The target was an HTH crp-type domain-containing protein from an unclassified Methylobacterium.

Target sequence: MNGPFLTKLEHSGHTDVADRAAIASIVAHHRVVSARQDLSAEPGRSTVLVLLQGVMCRYRVMDGRSRRIASFVLPGDLCRLPEAPPKTSDWNIGALSRCAVGEIPIEALTALARERPNINRVLWWMTLNELARAREWLVTGTMPAPQRTAHLFCELHACLQAAGLAEGGAFRLEIGQAALADAVGLSTVHLNRTLRILREAGLACLSRGRVEIPDLAQLRAFATFDGGYLGLNGPVARTGGALHLGT

Starting minibinder: SDSNLSLVERGEEEMQELFELFKNAKNEALKDYFKKEFKEFVDDFAVVAKFFGNDLLNKFIKLADKYLKKIF

Predicted complex (target, then binder):
Amino acid sequence: MNGPFLTKLEHSGHTDVADRAAIASIVAHHRVVSARQDLSAEPGRSTVLVLLQGVMCRYRVMDGRSRRIASFVLPGDLCRLPEAPPKTSDWNIGALSRCAVGEIPIEALTALARERPNINRVLWWMTLNELARAREWLVTGTMPAPQRTAHLFCELHACLQAAGLAEGGAFRLEIGQAALADAVGLSTVHLNRTLRILREAGLACLSRGRVEIPDLAQLRAFATFDGGYLGLNGPVARTGGALHLGT
Amino acid sequence: SDSNLSLVERGEEEMQELFELFKNAKNEALKDYFKKEFKEFVDDFAVVAKFFGNDLLNKFIKLADKYLKKIF
Repeated sequence: MNGPFLTKLEHSGHTDVADRAAIASIVAHHRVVSARQDLSAEPGRSTVLVLLQGVMCRYRVMDGRSRRIASFVLPGDLCRLPEAPPKTSDWNIGALSRCAVGEIPIEALTALARERPNINRVLWWMTLNELARAREWLVTGTMPAPQRTAHLFCELHACLQAAGLAEGGAFRLEIGQAALADAVGLSTVHLNRTLRILREAGLACLSRGRVEIPDLAQLRAFATFDGGYLGLNGPVARTGGALHLGT
Repeated sequence: SDSNLSLVERGEEEMQELFELFKNAKNEALKDYFKKEFKEFVDDFAVVAKFFGNDLLNKFIKLADKYLKKIF
């Protein structure tokens, strides 16, 4: 099911119906990835994977025991961005829940991008979106724990809404508390207290894999969240070749 | 559900739990651990209280100071 991918591409503002139909036609296979499984990380492989269901993360193992999650892979994201040459990055990509992925042959994607300039534009948009999310985590990592956690919930809500996976202020987040703690840079004890504080204040609740935000505007104000960096709600203004999101 | 308690009362409940853990700690490493845990909670809760207003923050800080004097 390519729905989250096509919905996210629609919300980029770079694709029309024909572009999205063309991309859908080159998603060759779907497969399941089990929770806690890593994707094979051989550079130059013949397919690109798009996440269709579940949550993955990009992470490194530090000093042989601790994990540092650098970003989430959400439904509608490419699990790895297309790369021309082999790279020296040690980033792992692992499933945090049961996942479904679609496989896109790299040669088919490349050919489609040559034939349809909007496909090339949206690939750049996805690259910039991933970069923007990673950079935002650097900034939010300096915030107090409740604001940091709230900001992540706001980001997840915005991204999942753009993929058609939010219901009002609610969305599924079926990952372990250890993974969530890793993502926000807290111990599990500290995260549990932080989640309790947010719940008791009526700002956000995570229960049984579901995040509920009673008042989105309130949580965004608390987190100092501005979703502009995500580029999800407007056409891209092209000026001088650089990629710019929205108008 | 926590609907019957004010936010400050819920904050004091957590401070009280952490203070009992500090008091009952069997060695200095555990005492230091719970001192750190207590300070983390106070700092985090204060951020939330401040968002809801200076009166709420001031009530919480006044209660927290009582425990901080006993710990530090």

All structures and binding effects here are a prediction model's presumably reasonable guesses, not measurements.

The first variant carried the binder swaps E37Y, V47Y, V48W and F51H. E37 had formed a salt bridge with target R193, while the other three surrounded target F222. With these swaps, the binder was predicted to bind far less readily. It moved to another surface, placing W48 against target L81 and L123, perhaps because large rings did not fit where the valines had sat.

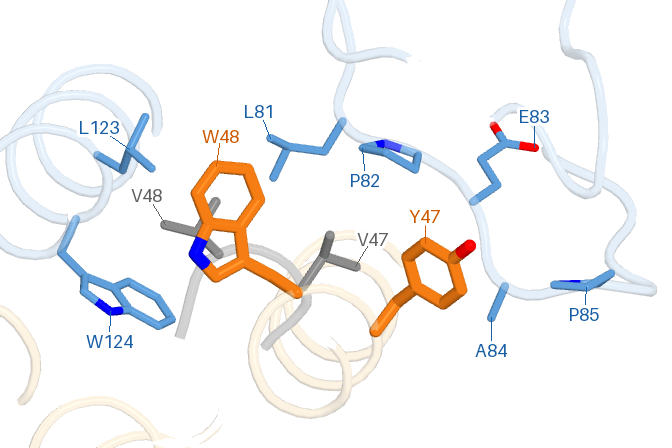
V48W and V47Y on overlaid binders near target L81, P82 and L123, with old side chains gray, new ones orange and target residues blue. Only one of the repeated predictions is pictured each time, with dashes for its possible hydrogen bonds; a bond that most other predictions lack is treated as absent in the text.

The start remained the working design for E40D, F45N, V48Y and F51L. E40 had touched target H190 and R193, and the others covered a patch including target I197 and F222. Predicted affinity was far lower. No reliable pose emerged, so contacts could not explain the loss.

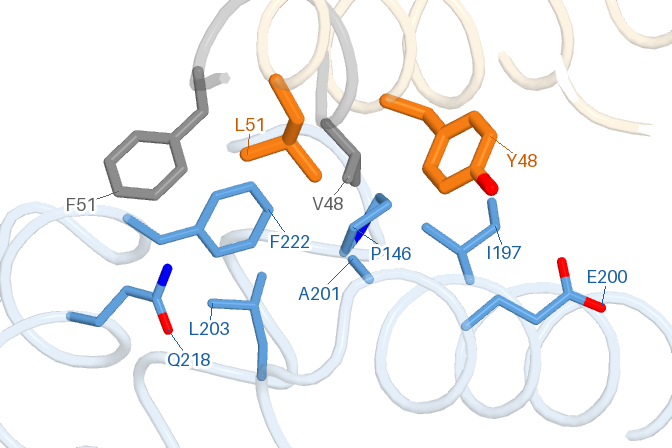
V48Y and F51L near target P146, I197 and F222.

L7R and F41Y replaced a leucine resting on target E200 and A201 and a phenylalanine on target I197. Once both were in, expected affinity fell. R7 hydrogen-bonded to the target's A201 backbone and Y41 stayed on I197, but binder F45 lost its I197 contact. The new bond may not have repaid the disturbed packing.

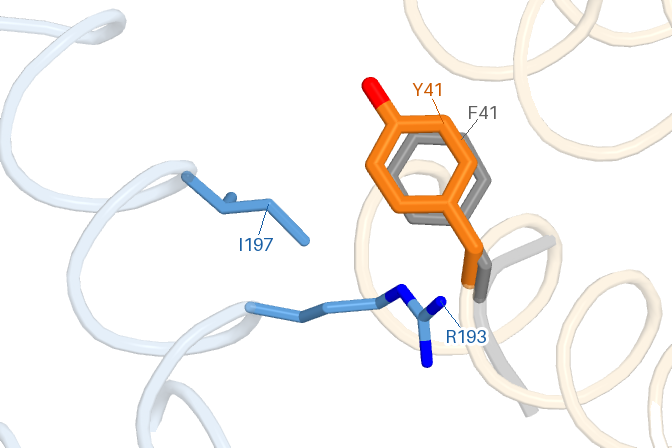
F41Y beside target R193 and I197.

L7V and E14W changed that same leucine and a glutamate paired with target R196. The computed verdict on binding was unfavorable. V7 only grazed the leucine's partners, while W14 lay against target R193, R196 and I197. Either valine's shorter reach or the exchange of a charge for a bulky ring could have been responsible.

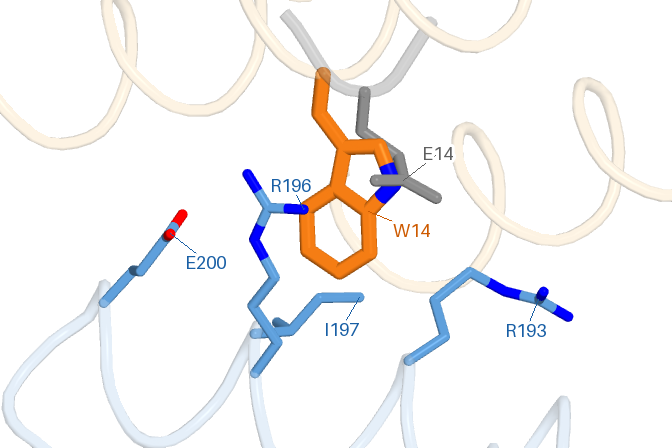
E14W among target R193, R196, I197 and E200.

Next came F41A, D44L, F45M and F52L. On the target, F41 and F45 had covered I197, F52 had met A201 and L203, and D44 had hydrogen-bonded to H190. This binder was modelled as binding much less readily. It had no dependable placement, plausibly because three rings and a polar anchor disappeared together.

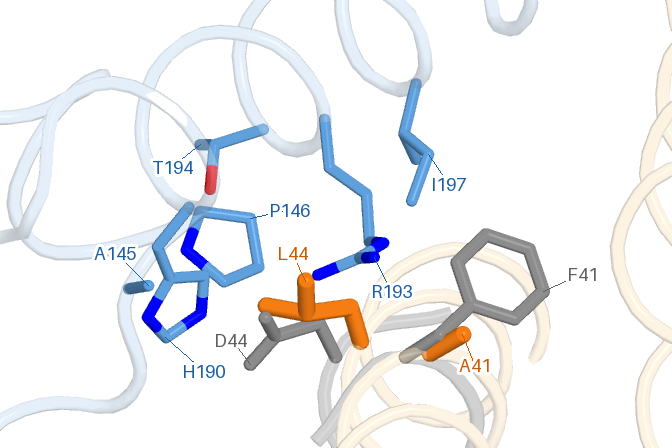
D44L and F41A near target P146, H190 and I197.

E40D and F52Y altered the glutamate bridging to target R193 and the ring against target A201 and L203. Computed affinity was below that of the working design. D40 still touched target H190 but lost the bridge, probably for lack of reach. Y52 traded its nonpolar packing for a hydrogen bond to the target's A201 backbone, another possible cost.

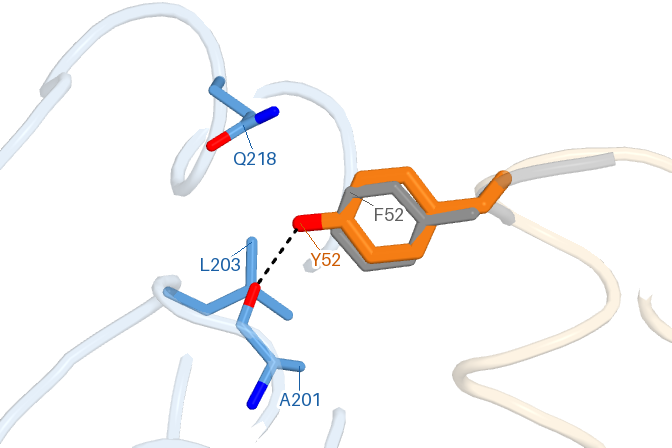
F52Y beside target A201, L203 and Q218.

E14L and F45S replaced partners of target R196 and I197, respectively. With both in the sequence, predicted affinity dropped sharply. The binder relocated, setting L14 against target L128, L131 and A132 and leaving S45 without a lasting partner. Less hydrophobic surface on helix 2 and more on helix 1 may have encouraged the move.

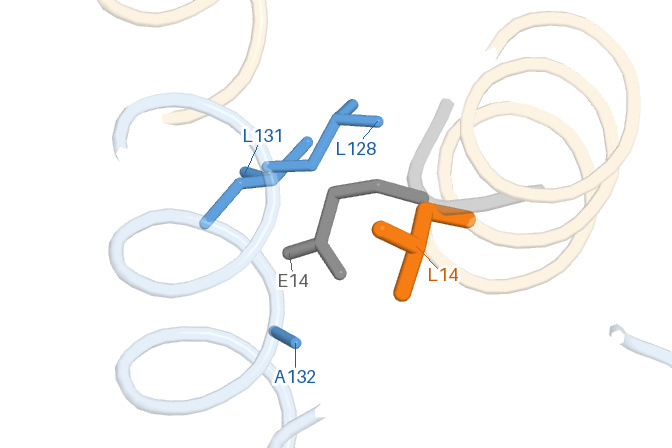
E14L on overlaid binders near target L128, L131 and A132.

D44E and F51Y changed an aspartate against target P146 and H190 and a ring against target Q218, A221 and F222. The modelled effect on binding was strongly unfavorable. E44 hydrogen-bonded to target H190 and T194, while Y51 lost A221. These contacts did not readily explain so large a loss.

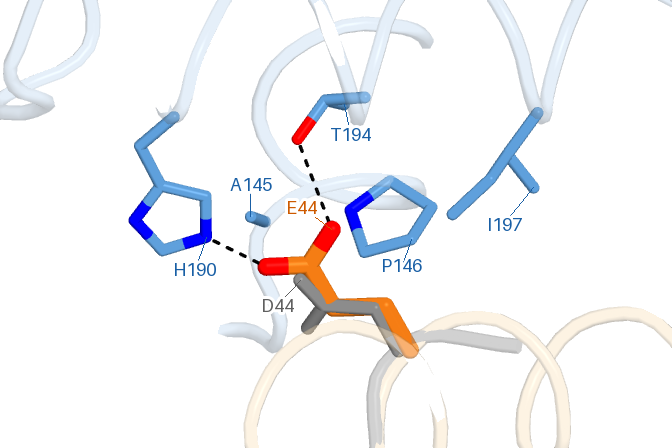
D44E among target A145, P146, H190 and T194.

S6K and R10K lay on binder helix 1, where S6 had no persistent target contact and R10 leaned on target E200. The binder was now predicted to bind more readily, and this variant became the working design. K10 stayed on E200 and K6 found no steady partner, so the contacts left the gain unexplained.

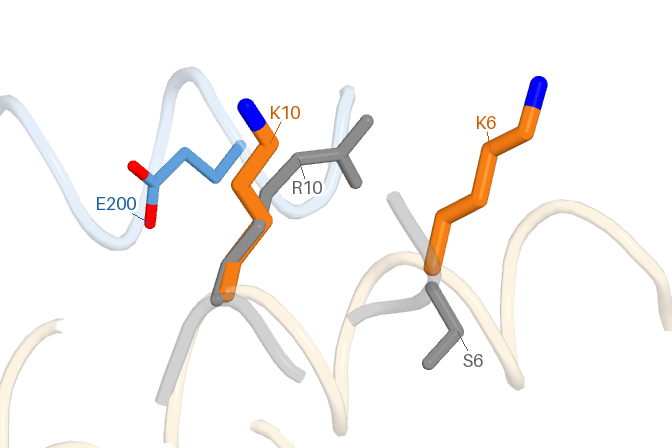
R10K and S6K with target E200.

F41N and V48P replaced a ring on target R193 and I197 and a valine among target P146, I197 and F222. Against the new working design, predicted affinity was much lower. N41 lost I197 and P48 lost P146, although binder D44 gained a salt bridge to R193. Proline probably strained helix 2, and asparagine offered little hydrophobic cover.

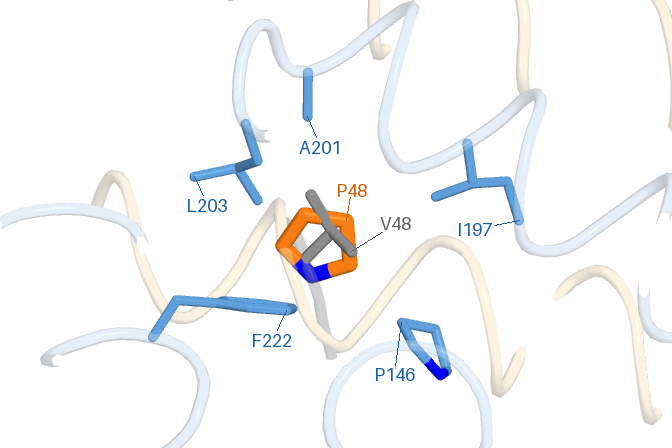
V48P near target P146, I197 and F222.

Another variant combined L7N, Y33L, E37I and V48Y. On the target, L7 had touched E200 and A201, Y33 had brushed V189, E37 had paired with R193, and V48 had nestled between P146, I197 and F222. Once these were swapped, expected affinity fell steeply. The pose was uncertain, leaving the cause open, though all the losses involving an aromatic at binder position 48 were consistent with crowding.

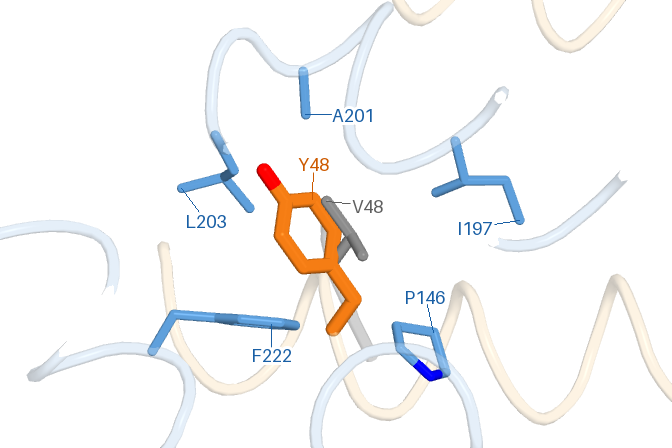
V48Y overlaid on the earlier pose near target P146, I197 and F222.

F41Y and F51Y added hydroxyls to the rings lying on target I197 and F222, respectively. The predicted binding verdict was unfavorable. Both kept their partners, and Y51 added a hydrogen bond to the target's Q218 backbone. The contacts showed no clear defect, but stripping water from the hydroxyls may have cost more than that bond returned.

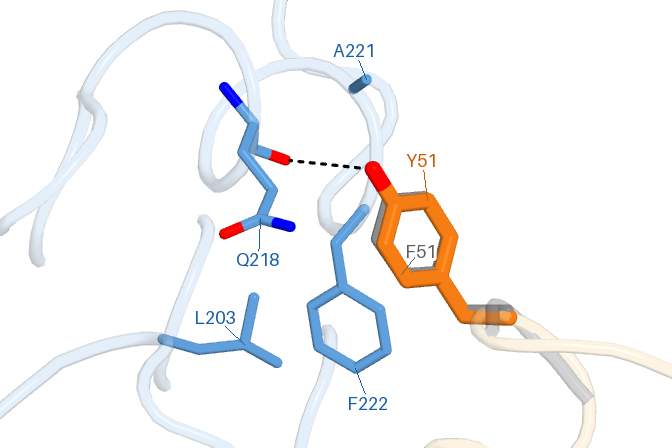
F51Y beside target Q218, A221 and F222.

L18V and F51H changed a leucine against target R193 and the ring spanning target Q218, A221 and F222. The resulting binder was expected to bind far less readily. V18 no longer held onto the target, and H51 kept only A221 and F222. Shorter reach and a smaller, more polar ring probably thinned the packing.

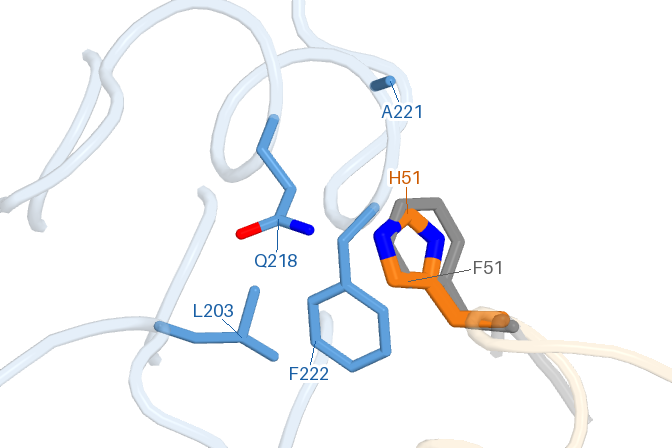
F51H near target Q218, A221 and F222.

N4G, E14M, K39L and K59E came together. Of the old residues, only E14 had steadily engaged the target, bridging to its R193 and R196. Computed affinity was higher, and all four swaps entered the working design. M14 lay along R196, which now paired with binder E17. Binder E40 gained a hydrogen bond to target H190, F52 shifted from target A201 to Q218, and L7 left target E200. Flexible methionine may have supplied packing while E17 took over the charge pairing, but no swap was tested alone.

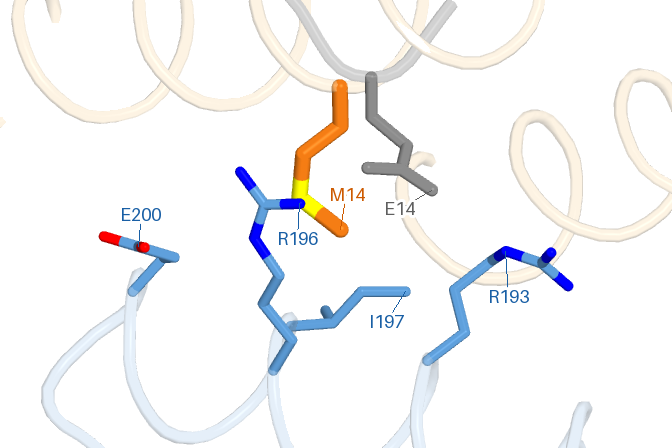
E14M among target R193, R196, I197 and E200.

K10N, L18E, Y33I and F52I followed. On the target, K10 had met E200, L18 had met R193, Y33 had skimmed V189, and F52 had rested on L203 and Q218. With these swaps in place, modelled affinity was far lower. N10 hydrogen-bonded to E200 and E18 paired with R193, but neither isoleucine made lasting contact. The polar gains apparently could not offset the lost packing.

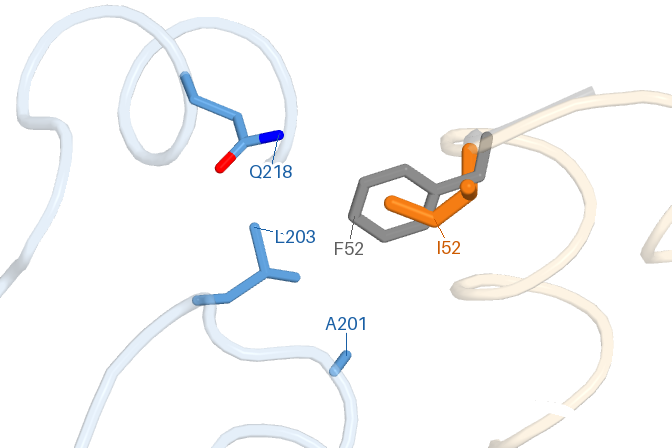
F52I near target A201, L203 and Q218.

The best design overall therefore carried N4G, S6K, R10K, E14M, K39L and K59E. It was predicted to bind better than the start, with a confidently modelled interface.

Final design: SDSGLKLVEKGEEMMQELFELFKNAKNEALKDYFKKEFLEFVDDFAVVAKFFGNDLLNEFIKLADKYLKKIF

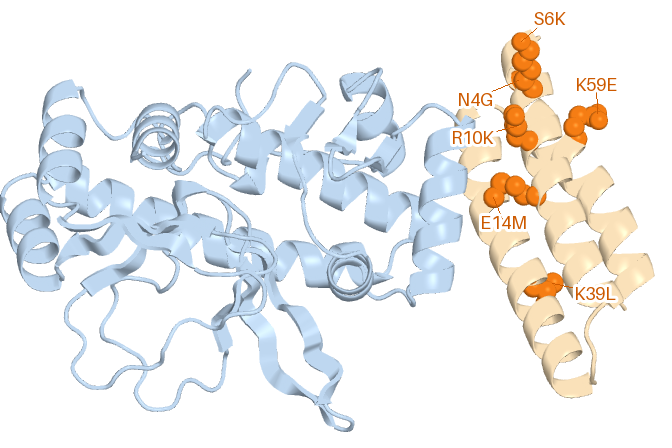
The final complex, with the target pale blue, the binder pale orange and side chains differing from the start as orange spheres.

The predictions favored a hydrophobic face on binder helix 2: F41 and F45 over target I197, compact V47 and V48 alongside F51 around target F222, and F52 on target L203. Beside it they favored acids, with binder E37 and E40 pairing with target R193, and E40 and D44 hydrogen-bonding to target H190. On helix 1, the favored design set L7 and K10 against target A201 and E200, M14 and E17 against target R196, and L18 against target R193.

Because swaps always came in groups, rules for single positions remained inferences. The predictions argued against aromatics or proline at binder position 48, changing the length of the acids at 40 and 44, and smaller or more polar replacements for the interface phenylalanines, even where these added a hydrogen bond.